Minibinder mutations against an alphaproteobacterial globin

Target globin: MDLGAKKALLDVILQRAADQLGDLTPHVMDAFYRRFPDAKLRFADLANGERLKLEQQMVEQALYCLMVWLDGRPQIEIIFHTTIPHHAQTLSVRPELFSELIAAVHATIAATIPAQETEETAVWNELHAGMKALIADIVAQNGLVAA

Starting binder, 68 residues: MTREEFIEKLKKESLKAKTEEEAKKWYDEAKKAVEKFAKENGLTYVETMALSFGVTMIEAPVLAEINQ

Here is the predicted structure of the unmutated complex.
Amino acid sequence: MDLGAKKALLDVILQRAADQLGDLTPHVMDAFYRRFPDAKLRFADLANGERLKLEQQMVEQALYCLMVWLDGRPQIEIIFHTTIPHHAQTLSVRPELFSELIAAVHATIAATIPAQETEETAVWNELHAGMKALIADIVAQNGLVAA
Amino acid sequence: MTREEFIEKLKKESLKAKTEEEAKKWYDEAKKAVEKFAKENGLTYVETMALSFGVTMIEAPVLAEINQ
């Protein structure tokens, strides 16, 4: 499947998820907090009363990175190499939470893909796998640097 | 107005924010403006999210400068 076809499927995937779920942020965060219930209280503390804004920004960033992965990977690498260490050191956001948030975004949207749309599922899984691998590489490199 | 002109206008307005309270007010108004612009121009979800993330990216350096 060529790049143009994958991008067209991604547009369909995301538009359908938004049409079905509306604002994706609460759905993603509900899935995330079911796996990491302690994070809800911690994010409330970190956000100083603006937990919903923090949640929206985290989900926005995750979605944007997934949206541009197919033809913007070098830009994402630059962003992650600068922001992941900063978030860990300044905002107390562990790098593992980046990959777990991506997984929550993936699972939430994957659930809206019809079972017969196997090419959509394949593209969506490709994006998740690629992003997960990149985050793992950056965590390994910057974990040594941040220590 | 194009999406690029819209986001550039929001960025120029952000330069007036000198305190955390002003930056917070700018952010809330910018997010509402994105929603309004998206509805008026029939933007897709992907297009709307790109603008919304653009607002977040404008806010980050504004807050950093205020808090230095």
């Amino acid at each position: 499947m060529d790049l143009g076809a994958k991008k067209a499927l991604l547009d369909v995937i995301l538009q359908r998820a938004a049409d079905q779920l509306g604002d994706l942020t609460p759905h993603v965060m509900d899935a995330f907090y079911r796996r990491f219930p302690d994070a809800k209280l911690r994010f409330a503390d970190l956000a100083n009363g603006e937990r919903l804004k923090l949640e929206q920004q985290m989900v926005e960033q995750a979605l944007y990175c997934l949206m541009v992965w197919l033809d913007g990977r070098p830009q994402i690498e630059i962003i992650f190499h600068t922001t992941i260490p900063h978030h860990a050191q300044t905002l107390s956001v562990r790098p593992e939470l980046f990959s777990e948030l991506i997984a929550a975004v993936h699972a939430t949207i994957a659930a809206t893909i019809p079972a017969q749309e196997t090419e959509e599922t394949a593209v969506w899984n490709e994006l998740h796998a690629g992003m997960k691998a990149l985050i793992a590489d950056i965590v390994a490199q910057n974990g040594l640097v941040a220590a | 107005m194009t999406r690029e002109e819209f986001i550039e206008k929001l960025k120029k307005e952000s330069l007036k924010a000198k305190t955390e309270e002003e930056a917070k007010k700018w952010y809330d108004e910018a997010k509402k403006a994105v929603e309004k612009f998206a509805k008026e121009n029939g933007l897709t979800y992907v297009e709307t999210m790109a603008l919304s993330f653009g607002v977040t990216m404008i806010e980050a350096p504004v807050l950093a400068e205020i808090n230095q």

The site was mostly helical. Target L14, A18, L24, L63, Y64 and M67 offered hydrophobic surface, alongside polar D11, Q15, K53, Q56, Q57, E60, Q61 and the loop residue E50. The binder met it with its second and third helices. All structures and binding effects here were computed, not measured, and may be mistaken. Each round mutated the template, meaning the best design so far.

Round 1. According to the structural model, E to F at position 59 greatly decreased binding. Binder E59, on helix 3, had formed a salt bridge with target K53 and a hydrogen bond to target Q57. The phenyl ring could make neither and found no stable partner. The binder shifted, its F53 reaching target I79 while its K24, Y27 and T56 lost contacts. The template stayed.

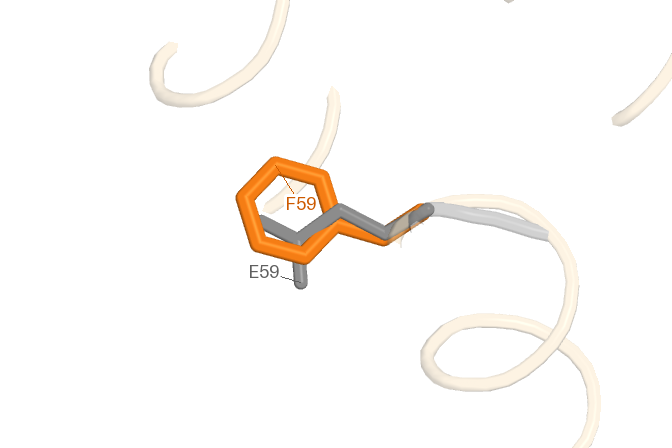
E to F at position 59, with the old binder overlaid on the new pose (old side chain gray, new orange, target residues blue, though none is near enough to appear here). In every panel, a dashed line is a polar contact in that particular model; the text goes by what most predictions agree on, which may be fewer bonds.

Round 2. A quick pass on F to Y at position 53 predicted better binding. Both rings packed from helix 3 against target E60, Q61 and Y64. A hydroxyl may have suited these partly polar neighbors, but the unchanged contacts did not explain the gain. This became the template.

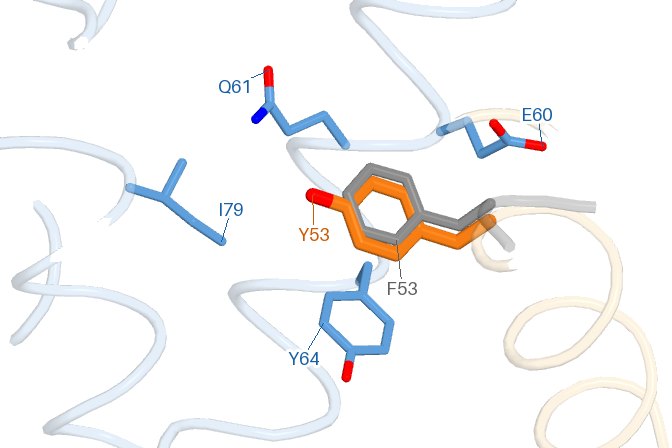
F to Y at position 53, with target E60, Q61, Y64 and I79.

Round 3. With K to Y at position 24, S to Y at 52 and Y to K at 53, the binder was predicted to bind far less tightly. It could not be placed reliably. Binder K24 had only grazed target E50 and K53 in this template, but binder S52 had hydrogen-bonded to target E60 and binder Y53 had packed beside it. Crowding at 52 or losing the ring at 53 could have mattered; neither was isolated. All three were dropped.

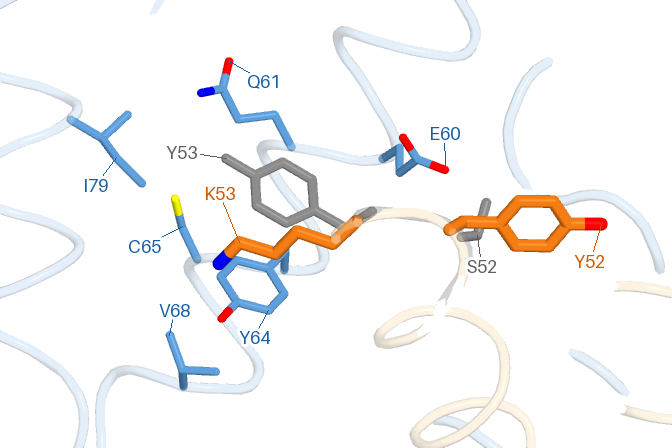
Y to K at position 53 and S to Y at 52, overlaid on the template's pose, near target E60, Q61 and Y64.

Round 4. In the model, V to M at position 46, Y to Q at 53 and E to R at 59 together sharply decreased binding. On helix 3, M46 kept target D11 and L14 and added L10 and M67. Binder Q53 kept target Q61 and Y64 but lost E60. Binder R59 held no lasting contact, and binder Y27 and T56 lost packing. A positive charge facing target K53 was a plausible culprit, though the effects could not be separated. None was kept.

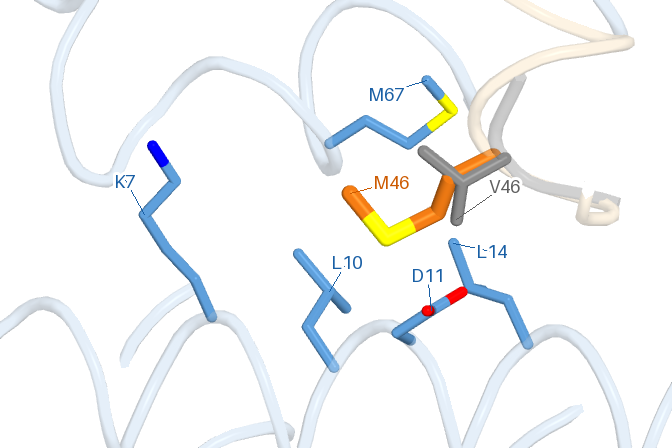
V to M at position 46, with target L10, D11, L14 and M67.

Round 5. A first look at Y to Q at position 27 predicted much weaker binding. Binder Y27, on helix 2, had packed against target K53 and hydrogen-bonded to target Q57. With glutamine, no dependable pose emerged. It could still form hydrogen bonds, so the broad ring against the lysine was probably what it lacked. Y27 stayed.

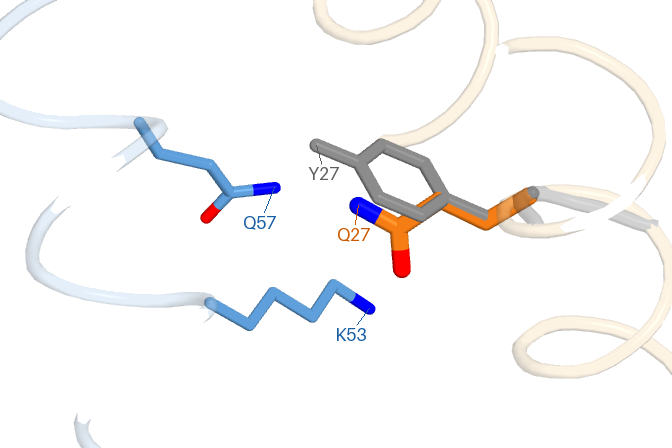
Y to Q at position 27, overlaid on the template's pose, with target K53 and Q57.

Round 6. With E to Q at position 59, the modelled binder held the target far less tightly. Glutamine preserved the shape without the charge, losing the salt bridge to target K53 and only brushing target Q57. Binder D28 paired with that lysine and binder M49 reached target L63, without making up the loss. This pointed to the carboxylate itself, and E59 stayed.

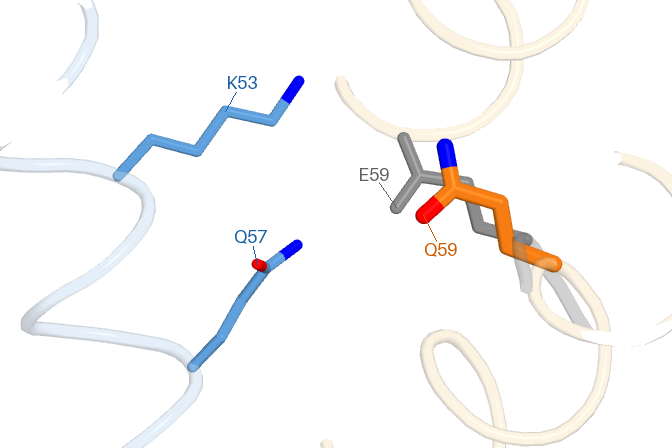
E to Q at position 59, with target K53 and Q57.

Round 7. According to the model, E to K at position 59 decreased binding by a wide margin. The salt bridge and hydrogen bond gave way to a faint touch on target Q57, and repulsion from target K53 seemed likely. Binder D28 again took up that lysine, while binder Y45 lost packing on target L14 and Q15, and binder V46 lost target D11. The template was unchanged.

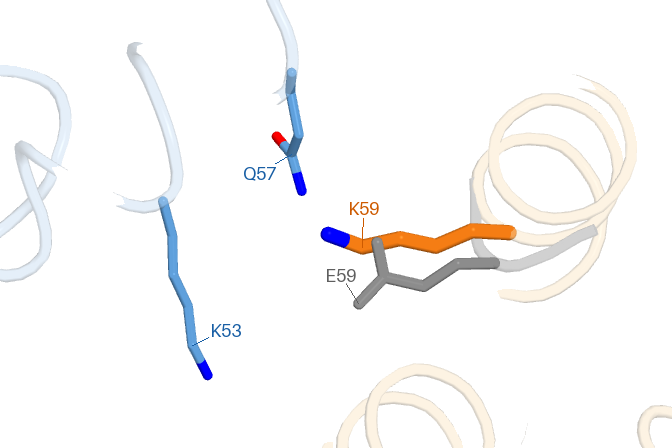
E to K at position 59, with target K53 and Q57.

Round 8. A pass on K to Q at position 24, K to E at 31 and E to R at 59 predicted a severe loss of binding. The complex had no trustworthy arrangement. Binder K24 had made little contact, but binder K31, on helix 2, had paired with target E60, and binder E59 with target K53. Both pairs now had like charges, a likely but untested explanation. The set was discarded.

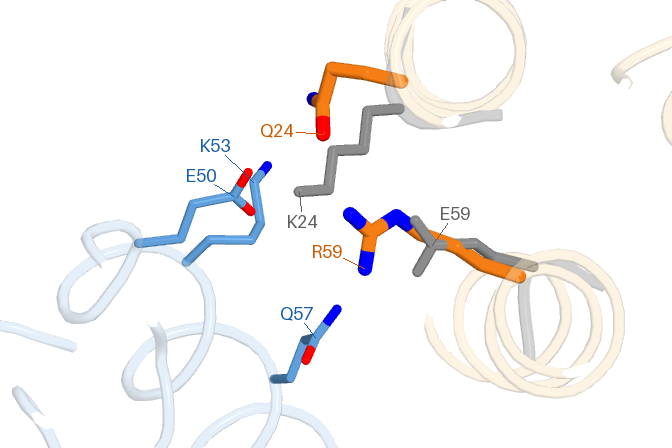
E to R at position 59 and K to Q at 24, with target E50, K53 and Q57.

Round 9. With Y to H at position 27, the binder was expected to bind much less tightly. As with glutamine, its placement became uncertain. Histidine was aromatic but shorter, perhaps too short to cover target K53 and reach target Q57 as tyrosine had. Y27 was retained.

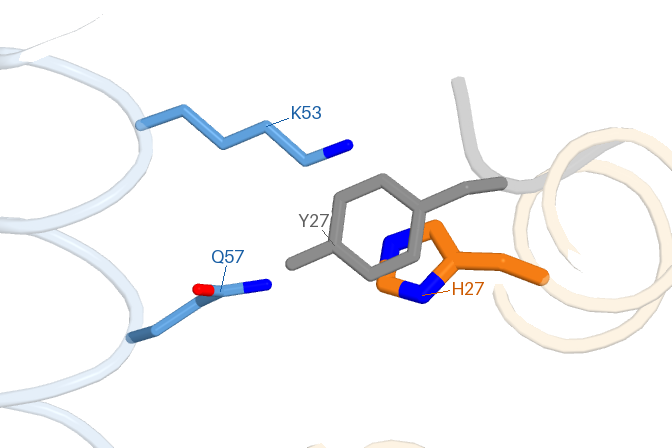
Y to H at position 27, with target K53 and Q57.

Round 10. In the structural model, Y to H at position 53 left binding about the same. Histidine still packed against target E60 and Y64, and hydrogen-bonded to target Q61 where tyrosine had packed. A smaller polar ring apparently served equally well here. With no clear gain, the template stayed.

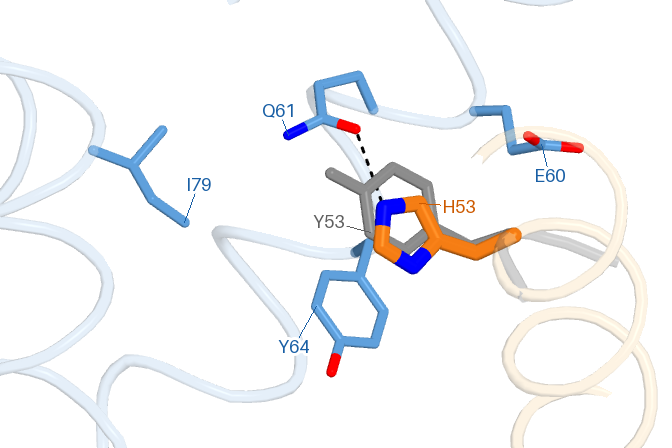
Y to H at position 53, with target E60, Q61, Y64 and I79.

Round 11. A quick pass on T to V at position 44 predicted a large drop in binding. This binder loop residue only skimmed target Q15 before and after, so the contacts gave no explanation. Threonine's hydroxyl can cap the start of a helix, and might have steadied helix 3. T44 stayed.

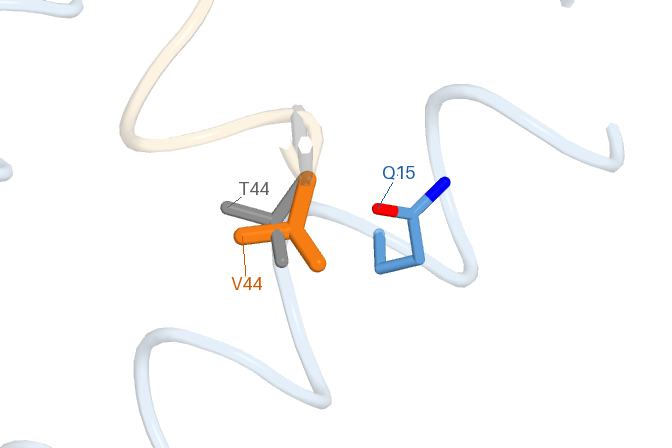
T to V at position 44, with target Q15.

Round 12. With K to F at position 31, predicted binding was far weaker. The salt bridge to target E60 was no longer possible, and the binder had no clear resting place. A hydrophobic ring was presumably a poor partner for that carboxylate. The mutation was dropped.

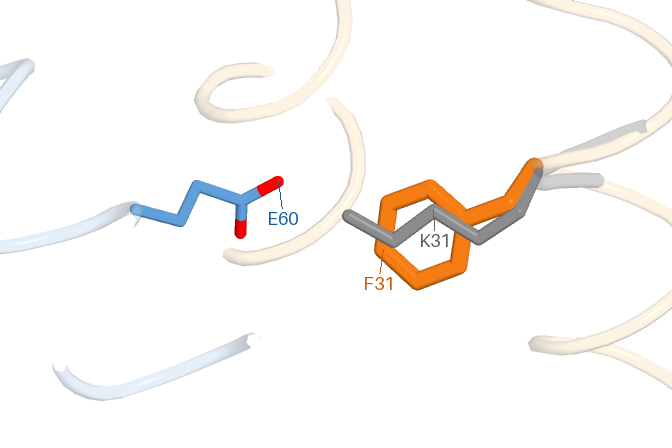
K to F at position 31, overlaid on the template's pose, with target E60.

Round 13. According to the model, M to V at position 49 increased binding. Methionine had packed from helix 3 on target E60 and M67, while valine touched only M67. A compact side chain may have fitted the hydrophobic patch without pressing on the charged glutamate. This became the template.

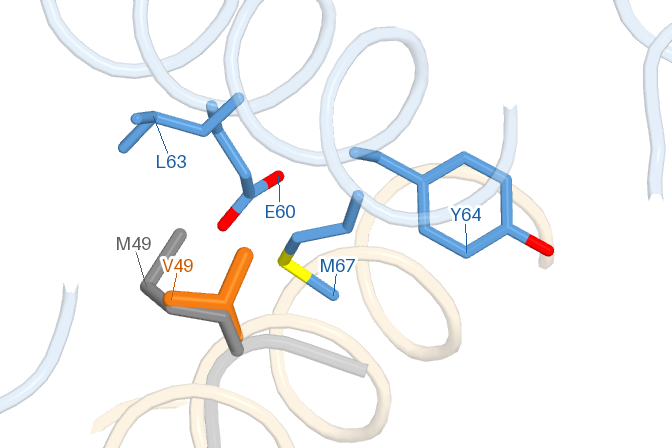
M to V at position 49, with target E60, L63, Y64 and M67.

Round 14. A look at K to R at position 31, V to R at 46 and Y to H at 53 predicted stronger binding. Binder R31 kept the salt bridge to target E60 and added packing and a hydrogen bond with target Q56. Binder R46 kept valine's packing on target D11, L14 and M67 and gained a salt bridge to D11. Binder H53 packed on target Q61 and Y64, losing E60 and the hydrogen bond to Q61 that tyrosine had made in this template. Binder Y45 and V49 reached target L63, while binder S52 and T56 lost hydrogen bonds to target E60.

Histidine alone had been about neutral on an earlier template, so the arginines, offering both long stems and charged tips, were the likelier contributors. Neither was tested alone. All three entered the template.

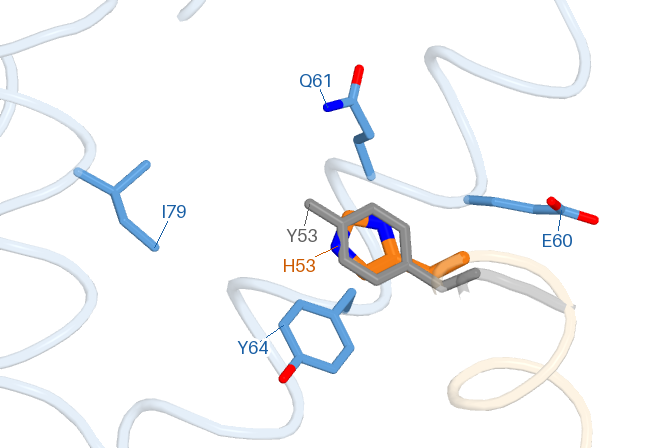
Y to H at position 53, with target E60, Q61, Y64 and I79.

Round 15. With Y to I at position 27, Y to W at 45 and H to I at 53, the binder was predicted to hold far less tightly. No convincing pose remained. Binder Y45, on helix 3, had nestled among target L14, Q15, A18, L24 and L63, with a backbone hydrogen bond to Q15, and tryptophan may have been too bulky. The rings facing target K53 and Y64 were gone too, and replacing binder Y27 alone had already been costly. None was carried forward.

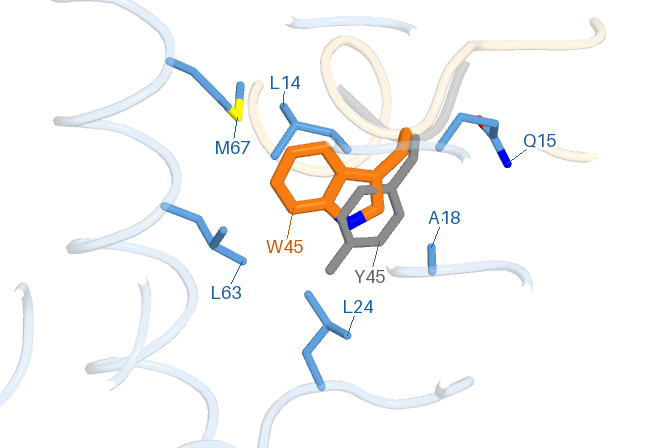
Y to W at position 45, overlaid on the template's pose, with target L14, Q15, A18, L24 and L63.

Round 16. In the model, E to I at position 59 greatly decreased binding. Isoleucine lost the links to target K53 and Q57 and formed no lasting replacement. Binder K24 lost its salt bridge to target E50, and binder Y27 its packing on target K53. Binder D28 again paired with the lysine, and binder H53 traded packing on target Q61 for a hydrogen bond, but neither compensated. E59 stayed.

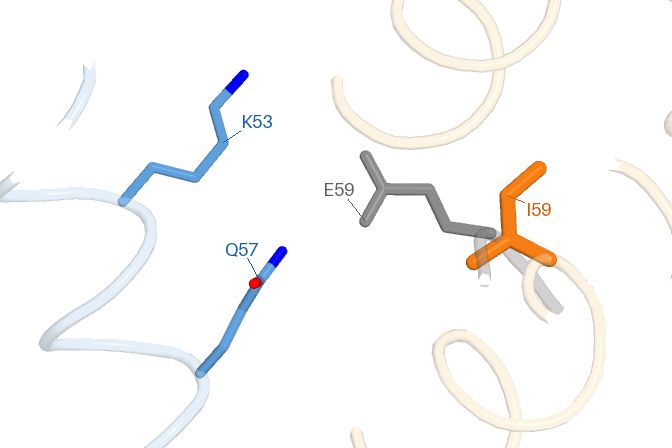
E to I at position 59, with target K53 and Q57.

The best design came from round 14, with a confidently modelled interface and far better predicted binding than the start. It carried K to R at position 31, V to R at 46, M to V at 49 and F to H at 53.

Final binder: MTREEFIEKLKKESLKAKTEEEAKKWYDEARKAVEKFAKENGLTYRETVALSHGVTMIEAPVLAEINQ

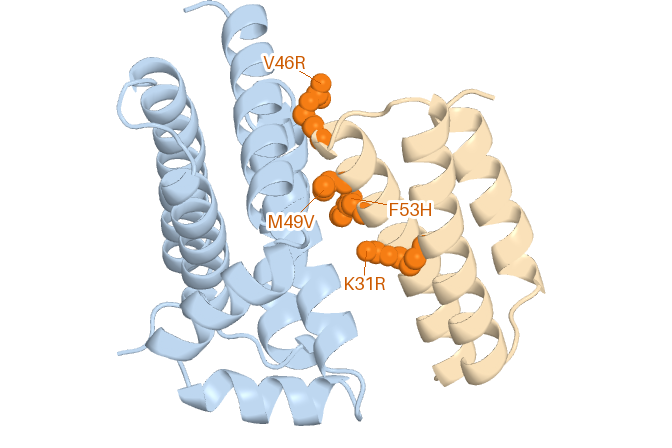
The final complex, target pale blue and binder pale orange, with side chains that differ from the start as orange spheres.

Overall, the predictions favored glutamate at binder position 59 and tyrosine at 27, both engaging target K53 and Q57. They favored a positive side chain at 31 for target E60, and a ring with a polar group, Y or H, at 53 against target Q61 and Y64. At the hydrophobic patch, the best design used Y45, a compact V49, and R46, which also paired with target D11. Binder K24 and T56 added contacts with target E50 and Q57. The changes to avoid, by these predictions, were removing or reversing the charge at 59, putting a hydrophobic ring at 31, shrinking the tyrosine at 27, and removing the hydroxyl at 44.